# Side chains for an exposed strand edge: a nanobody against a Dermabacter protein

How does a binder grip a surface that offers backbone hydrogen bonds, hydrophobic side chains and charges of both signs within one small patch? That was the problem posed by a strand and its neighbouring helix in an RNA polymerase sigma-70 region 4 domain-containing protein from Dermabacter. All structures here were predicted, and every outcome rests on a computed score for the interface, not on a measurement.

The target sequence: MTIEVKATRSGREWDATLSIGGESIRVRARTFAQITPLVQRALADAGHTGQEVRVVTEYDDAKRGADHASAEAEAAAKMASEIRRSIIRKMRADGLSQEDIGTILGISRQRVSQLSS

The starting nanobody: DVQLVESGGGLVQPGGSLRLSCAASGFTFSRSDMGWFRQAPGKEREFIGAIRPGGGIEYYAVSEKGRFTISRDNSKNTLYLQMNSLRPEDTAVYYCAADVRGRPRLREENADYWGQGTLVTVSS

In silico complex, binder last:
């Protein structure tokens, strides 16, 4: 079970509030990273353990969009690498020399050898 | 000797603000849970809120959410209560209290030390 806590900037600090067990708990920290462990400690002090904490901010929609774009870029790069290795193997099976493969693909003969493994 | 001495009480108009202080001596303030309670005439003493020894974690009775803020200054061995948007119902004697035994929650029954209180009157 995950508890979602909204953190907001207040001056030079981060501030998060949660309600549990008929109490209001306020957590303050100088860095954003300190909010999660402080919330976890506050939950434990109140007798609530085994819960995951996710701290969110007003910037979370933008972060989610950037993370999605990064994952798409990573997947595309992985696919291109697989295609390149596959075509090198086919060219070798067709009898092309590593020198000719390198010229066709625009990479060194050494690089063709590395990718043929 | 342990001492907790509250100050800053007085008369204030509804909607006003007041800051209470609690000067502590005779124990290791920085390792103690510190908190505020109050007792209105004819009523039981009630918990307002508390702050953990390291700071950064404060907890409050739900009824006081948003109007009161507890803070501590370990270099001055002083606990504070900032009260905003005061109402006549906030009229009470305000007490600071300490738990020096490392309990996870400060409660009336486990507070080791108490101040003598400071009167806050909220009236037109």
């Amino acid at each position: 079970m995950t508890i979602e806590v909204k953190a907001t900037r207040s001056g030079r600090e981060w501030d998060a509030t949660l309600s549990i067990g008929g109490e209001s708990i306020r957590v303050r920290a100088r860095t954003f990273a300190q909010i999660t462990p402080l919330v976890q400690r506050a939950l434990a002090d109140a007798g609530h353990t085994g819960q995951e904490v996710r701290v969110v901010t007003e910037y979370d929609d933008a972060k989610r969009g950037a993370d999605h774009a990064s994952a798409e870029a990573e997947a595309a790069a992985k696919m291109a690498s697989e295609i390149r290795r596959s075509i090198i193997r086919k060219m070798r099976a067709d009898g092309l020399s590593q020198e000719d493969i390198g010229t066709i693909l625009g990479i060194s003969r050494q690089r063709v050898s590395q990718l043929s493994s | 000797d342990v001492q907790l001495v509250e100050s800053g009480g007085g008369l204030v108009q509804p909607g006003g603000s007041l800051r209470l202080s609690c000067a502590a001596s005779g124990f290791t303030f920085s390792r103690s849970d510190m908190g505020w309670f109050r007792q209105a005439p004819g009523k039981e003493r009630e918990f307002i809120g508390a702050i953990r020894p390291g700071g950064g974690i404060e907890y409050y009775a739900v009824s006081e959410k948003g109007r009161f803020t507890i803070s501590r200054d370990n270099s001055k061995n002083t606990l504070y209560l900032q009260m905003n948007s005061l109402r006549p119902e906030d009229t009470a004697v305000y007490y600071c209290a300490a738990d020096v035994r490392g309990r996870p929650r400060l409660r009336e029954e486990n507070a080791d030390y108490w101040g003598q209180g400071t009167l806050v009157t909220v009236s037109s």

Numbering runs sequentially along each chain, not by an antibody scheme, and residues are the binder's unless assigned to the target.

At the start, Gly56 and Glu58 of CDR2 and framework Tyr60 paired backbone to backbone with the target strand at Arg28, Arg26 and Ser24. Ile57 lay against the target helix, while CDR3 reached both helix and strand.

## Lys52, Asp59 and Ala104

The first mutant, with lysine in place of Arg52, aspartate in place of Tyr59 and alanine in place of Pro104, was far inferior to the start by the score. Arg52 in CDR2 had formed a salt bridge with target Asp45, which Pro104 in CDR3 also touched, while Tyr59 only grazed the strand. No reliable pose emerged, and no single change could be blamed.

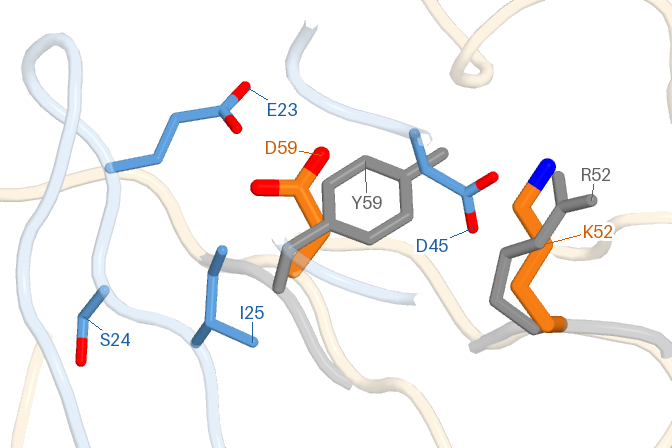
Lysine in place of Arg52 and aspartate in place of Tyr59, laid onto the earlier pose, with old side chains gray, new ones orange and target Glu23, Ser24, Ile25 and Asp45 blue. Here and below, any dashes link polar atoms that lie close in one sampled model; some don't hold up in repeat predictions, and the text doesn't count them.

## Arg57, Arg104 and Pro105

Arginine in place of both Ile57 and Pro104, with proline in place of Arg105, was predicted to diminish binding sharply. Ile57 had rested on target Leu38, Arg41 and Ala42, and Arg105 had paired with target Glu23. Putting charge into a largely hydrophobic contact while removing a salt bridge may explain why this mutant could not be placed confidently.

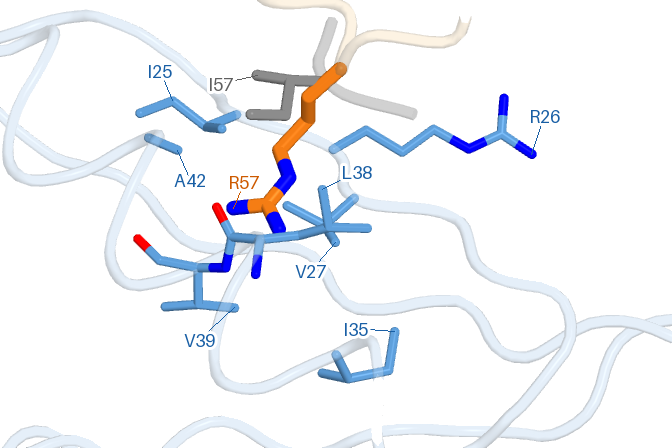
Arginine in place of Ile57, laid onto the earlier pose near target Val27, Leu38 and Ala42.

## Phe105

Phenylalanine in place of Arg105 was expected to reduce affinity. The pose became uncertain, plausibly because an uncharged ring cannot supply the salt bridge to target Glu23.

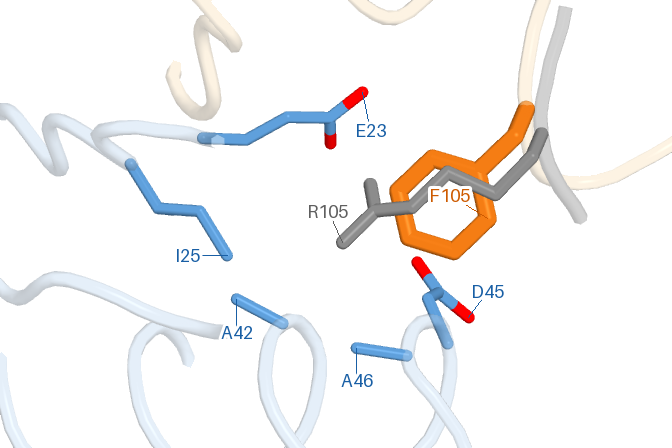
Phenylalanine in place of Arg105, near target Glu23, Asp45 and Ala46.

## Gly104

Glycine in place of Pro104 was superior by the score, and this mutant became the running best. Glycine gave up most of proline's contact with target Asp45, but neighbouring Arg105 gained packing against target Glu23. A more flexible loop may have let that arginine settle.

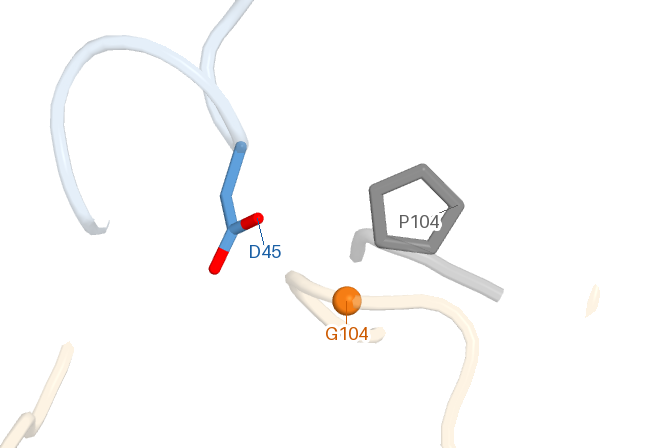
Glycine in place of Pro104, beside target Asp45.

## Asp58 and Phe59

With aspartate in place of Glu58 and phenylalanine in place of Tyr59, predicted binding diminished greatly. In the running best, Glu58 formed salt bridges with target Arg26 and Arg28, while Tyr59 lay on target Ile25 and Ala42 and hydrogen-bonded to target Asp45. These conservative-looking changes left no dependable pose, whether because of the shorter acid, the missing hydroxyl or both.

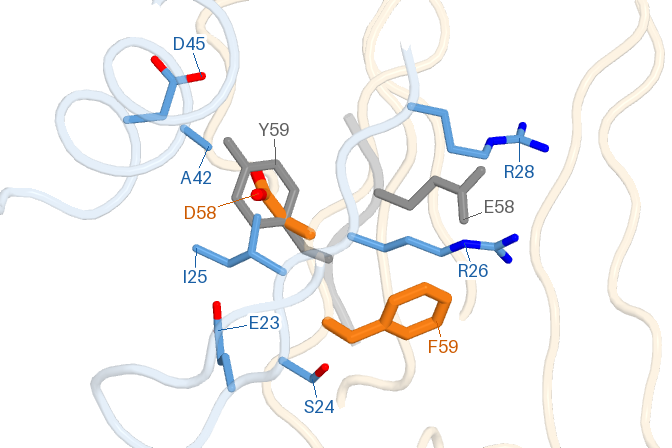
Aspartate in place of Glu58 and phenylalanine in place of Tyr59, laid onto the earlier pose near target Ile25, Arg26, Arg28 and Asp45.

## Trp57 and His105

Tryptophan in place of Ile57 and histidine in place of Arg105 made a far inferior mutant by the score. Its placement was unresolved. Tryptophan may have been too bulky for isoleucine's seat on the helix, and histidine, shorter and mostly neutral, was probably a poor partner for target Glu23.

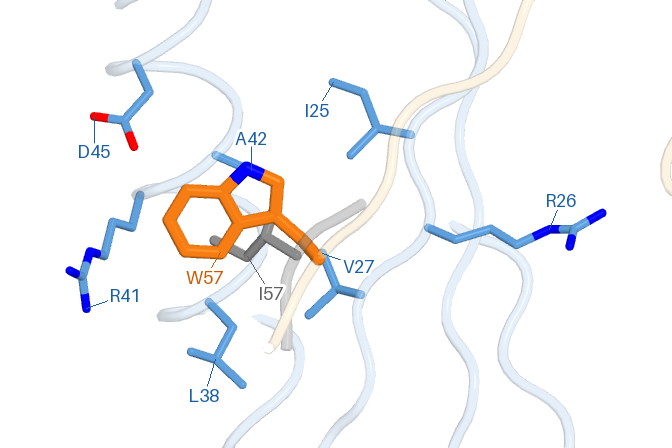
Tryptophan in place of Ile57, near target Leu38, Arg41 and Ala42.

## Asp56, Ser102 and Ser110

Aspartate in place of Gly56, with serine in place of both Gly102 and Asn110, was expected to enhance affinity, and all three changes were carried forward. Asp56 kept the backbone bond to target Arg28, while neither CDR3 position had steady contact before or after. Tyr59 switched its hydrogen bond from target Asp45 to the backbone of target Ala42, and Arg105 lost its packing on target Glu23. An acid near target Arg28 could have helped, but no salt bridge appeared, and the credit could not be divided.

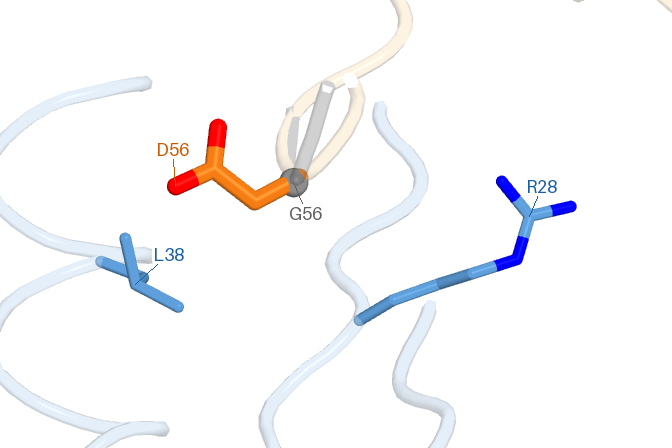
Aspartate in place of Gly56, near target Arg28 and Leu38.

## Ala56 and Asp101

Alanine in place of Asp56 and aspartate in place of Arg101 were together predicted to diminish binding. Ala56 retained the backbone bond and touched target Leu38, while position 101 in CDR3 had no steady contact either way. Arg107 gained a salt bridge to target Glu23, but Tyr59 lost its hold on target Ile25 and Ala42, which perhaps outweighed the gains.

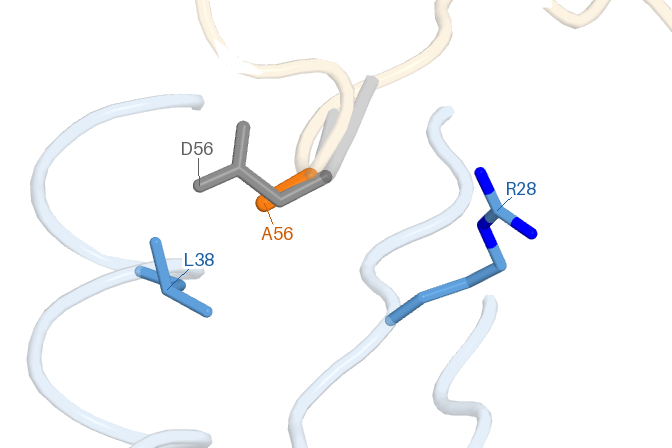
Alanine in place of Asp56, near target Arg28 and Leu38.

## Ser103

Serine in place of Arg103 left the score essentially unchanged and was not kept. Neither side chain at this CDR3 position engaged the target steadily.

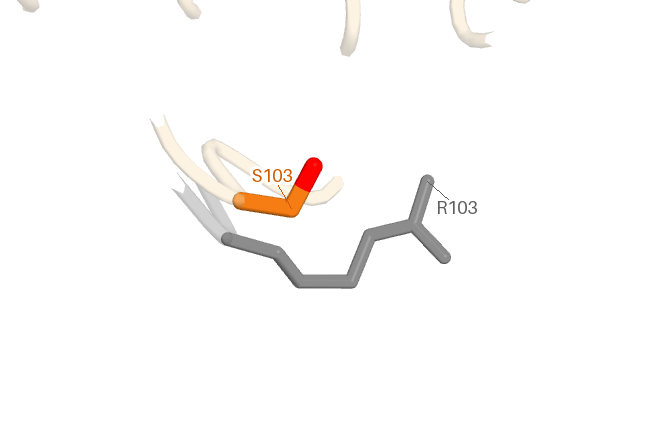
Serine in place of Arg103, with no target residue close enough to draw.

## Phe57 and Tyr107

Phenylalanine in place of Ile57, with tyrosine in place of Arg107, was expected to reduce affinity severely. Ile57 had been nestled against target Val27, Arg41 and Ala42, whereas Arg107 in CDR3 merely brushed the end of the helix. That made crowding at position 57 the likelier cause, though two changes and no trustworthy pose left the matter open.

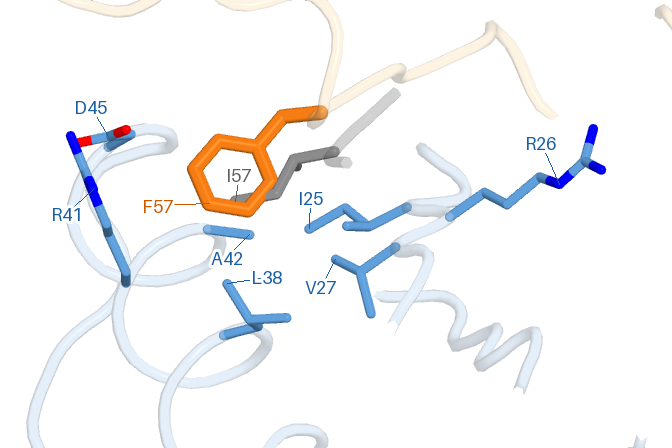
Phenylalanine in place of Ile57, near target Val27, Arg41 and Ala42.

## Ala104

Alanine in place of Gly104 was about level with the running best by the score, so glycine stayed. Both only skimmed target Asp45, suggesting that the earlier gain came more from removing proline than from anything unique to glycine.

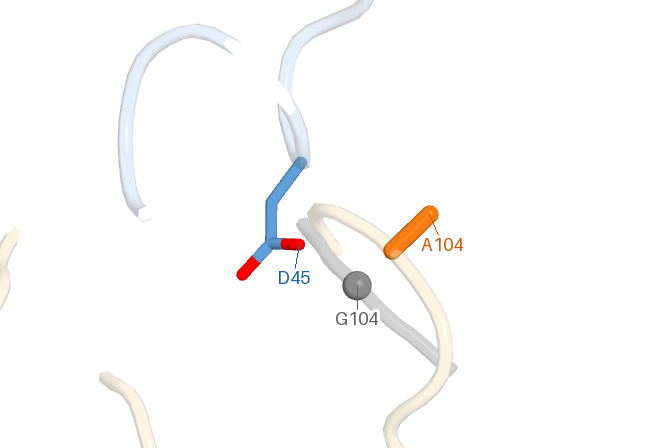
Alanine in place of Gly104, beside target Asp45.

## Gln105

With glutamine in place of Arg105, expected affinity was reduced. The salt bridge to target Glu23 became a hydrogen bond, and packing against target Ala46 disappeared. Polarity alone apparently could not replace arginine's charge and reach.

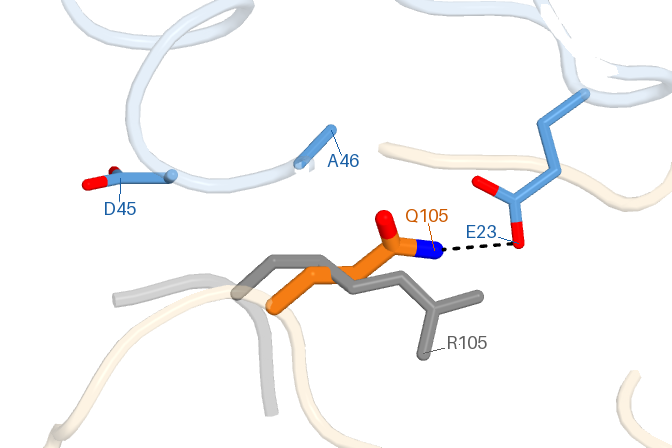
Glutamine in place of Arg105, near target Glu23, Asp45 and Ala46.

## Thr33, Thr52 and Ile56

Threonine in place of both Asp33 and Arg52, with isoleucine in place of Asp56, was far inferior by the score. Asp33 in CDR1 had made no steady contact, and Asp56 had bonded to target Arg28 through its backbone. Arg52, although close to the like charge of target Arg41, had bridged to target Asp45. Losing that bridge was a plausible cause, but the mutant gave no reliable pose to check.

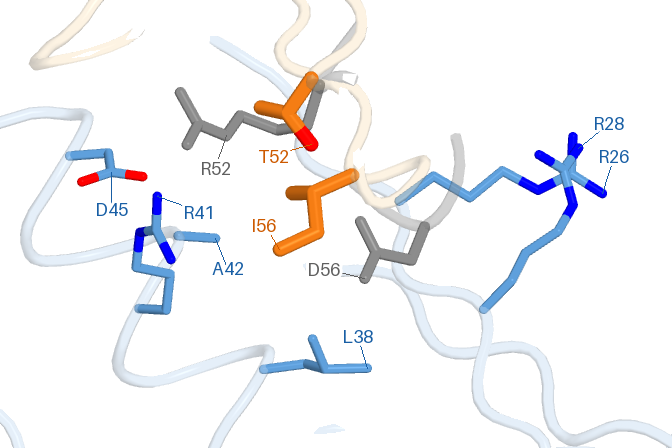
Threonine in place of Arg52 and isoleucine in place of Asp56, laid onto the earlier pose near target Arg28, Leu38, Arg41 and Asp45.

## Arg58 and Lys59

Arginine in place of Glu58 and lysine in place of Tyr59 were predicted to diminish binding drastically. No convincing complex formed in the model. Target Arg26 and Arg28, formerly paired with the glutamate, would probably repel an arginine, and lysine lacked the ring that had covered target Ile25 and Ala42.

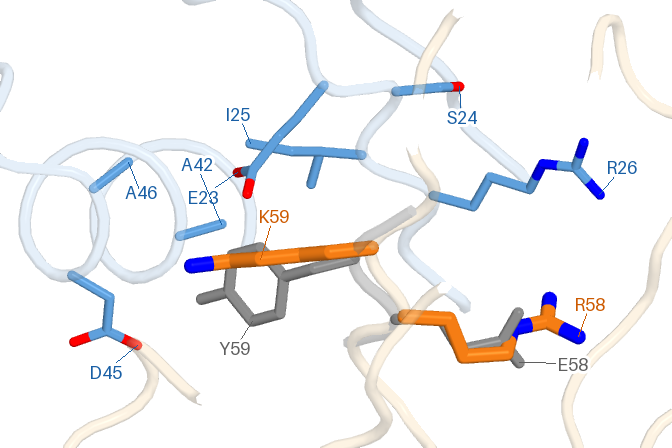
Arginine in place of Glu58 and lysine in place of Tyr59, near target Ile25, Arg26, Arg28 and Ala42.

## Tyr57

By the score, tyrosine in place of Ile57 was inferior. Tyrosine kept contact with target Val27 and Ala42, traded target Arg41 for Ile25, and hydrogen-bonded to target Asp45, while Arg107 gained a bridge to target Glu23. However, Glu58 lost its packing on target Arg26, and Tyr59 lost both its contact with target Ile25 and its bond to target Ala42. The larger ring seemed to make contacts at its neighbours' expense.

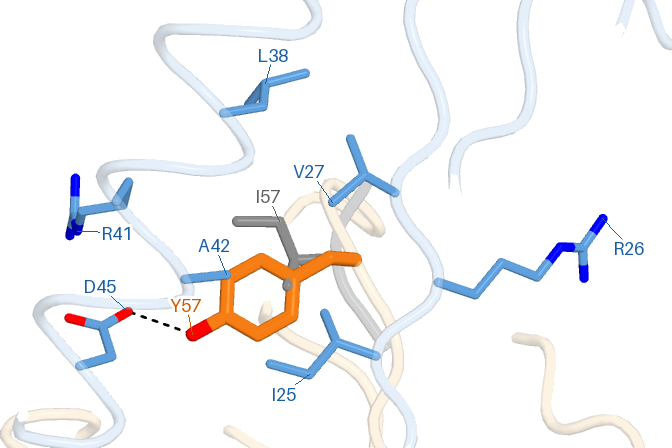
Tyrosine in place of Ile57, near target Ile25, Val27, Ala42 and Asp45.

## Ile56 and Gly102

Isoleucine in place of Asp56, with glycine in place of Ser102, was predicted to boost binding and gave a new running best. Ile56 preserved the backbone bond to target Arg28 and added packing against that residue and target Leu38. Position 102 still had no steady contact, so the added hydrophobic surface was the likelier explanation, although it was not tested alone.

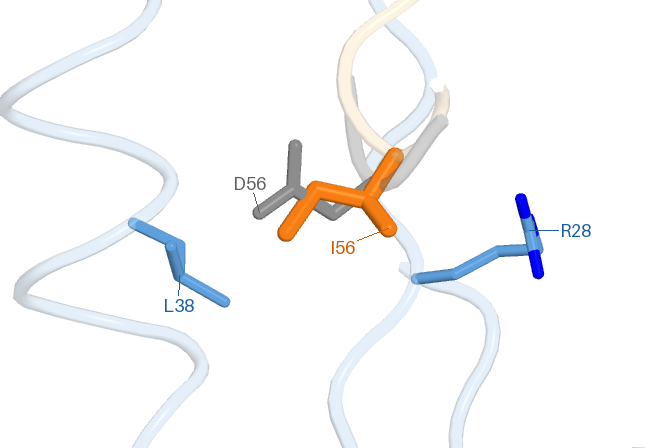
Isoleucine in place of Asp56, near target Arg28 and Leu38.

## Ile56, Gly104 and Ser110 together

That last mutant was the overall best, far superior to the start by the score and with a confidently predicted interface. It carried isoleucine in place of Gly56, glycine in place of Pro104 and serine in place of Asn110.

Its sequence: DVQLVESGGGLVQPGGSLRLSCAASGFTFSRSDMGWFRQAPGKEREFIGAIRPGGIIEYYAVSEKGRFTISRDNSKNTLYLQMNSLRPEDTAVYYCAADVRGRGRLREESADYWGQGTLVTVSS

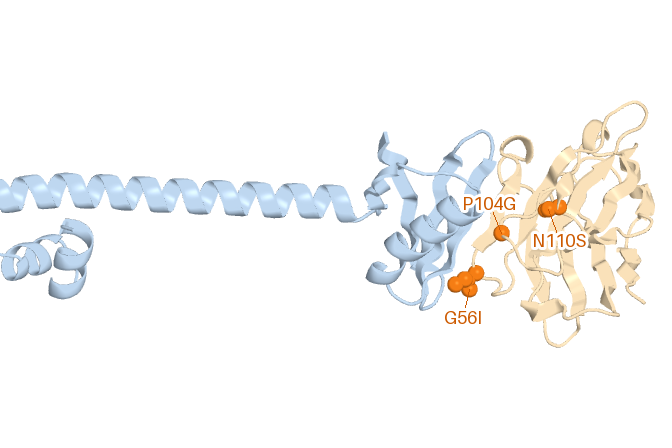
The whole final complex, with the target pale blue, the binder pale orange and side chains that differ from the start as orange spheres.

For this target, the predictions favored backbone pairing along the strand through binder positions 56, 58, 60 and 62. Around that pairing they favored hydrophobic packing from isoleucines at 56 and 57 and from tyrosine at 59, which also hydrogen-bonded to the helix. The preferred designs kept three charge pairs: Arg52 with target Asp45, Glu58 with target Arg26, and Arg105 with target Glu23. A small residue, glycine or alanine, suited position 104.

Single changes gave the clearest predicted warnings, against tyrosine at 57, proline at 104 and uncharged replacements at 105. Other bulky residues at 57, a shortened or reversed charge at 58, and replacements for Arg52 or Tyr59 were also disfavored, but were tried only alongside other changes.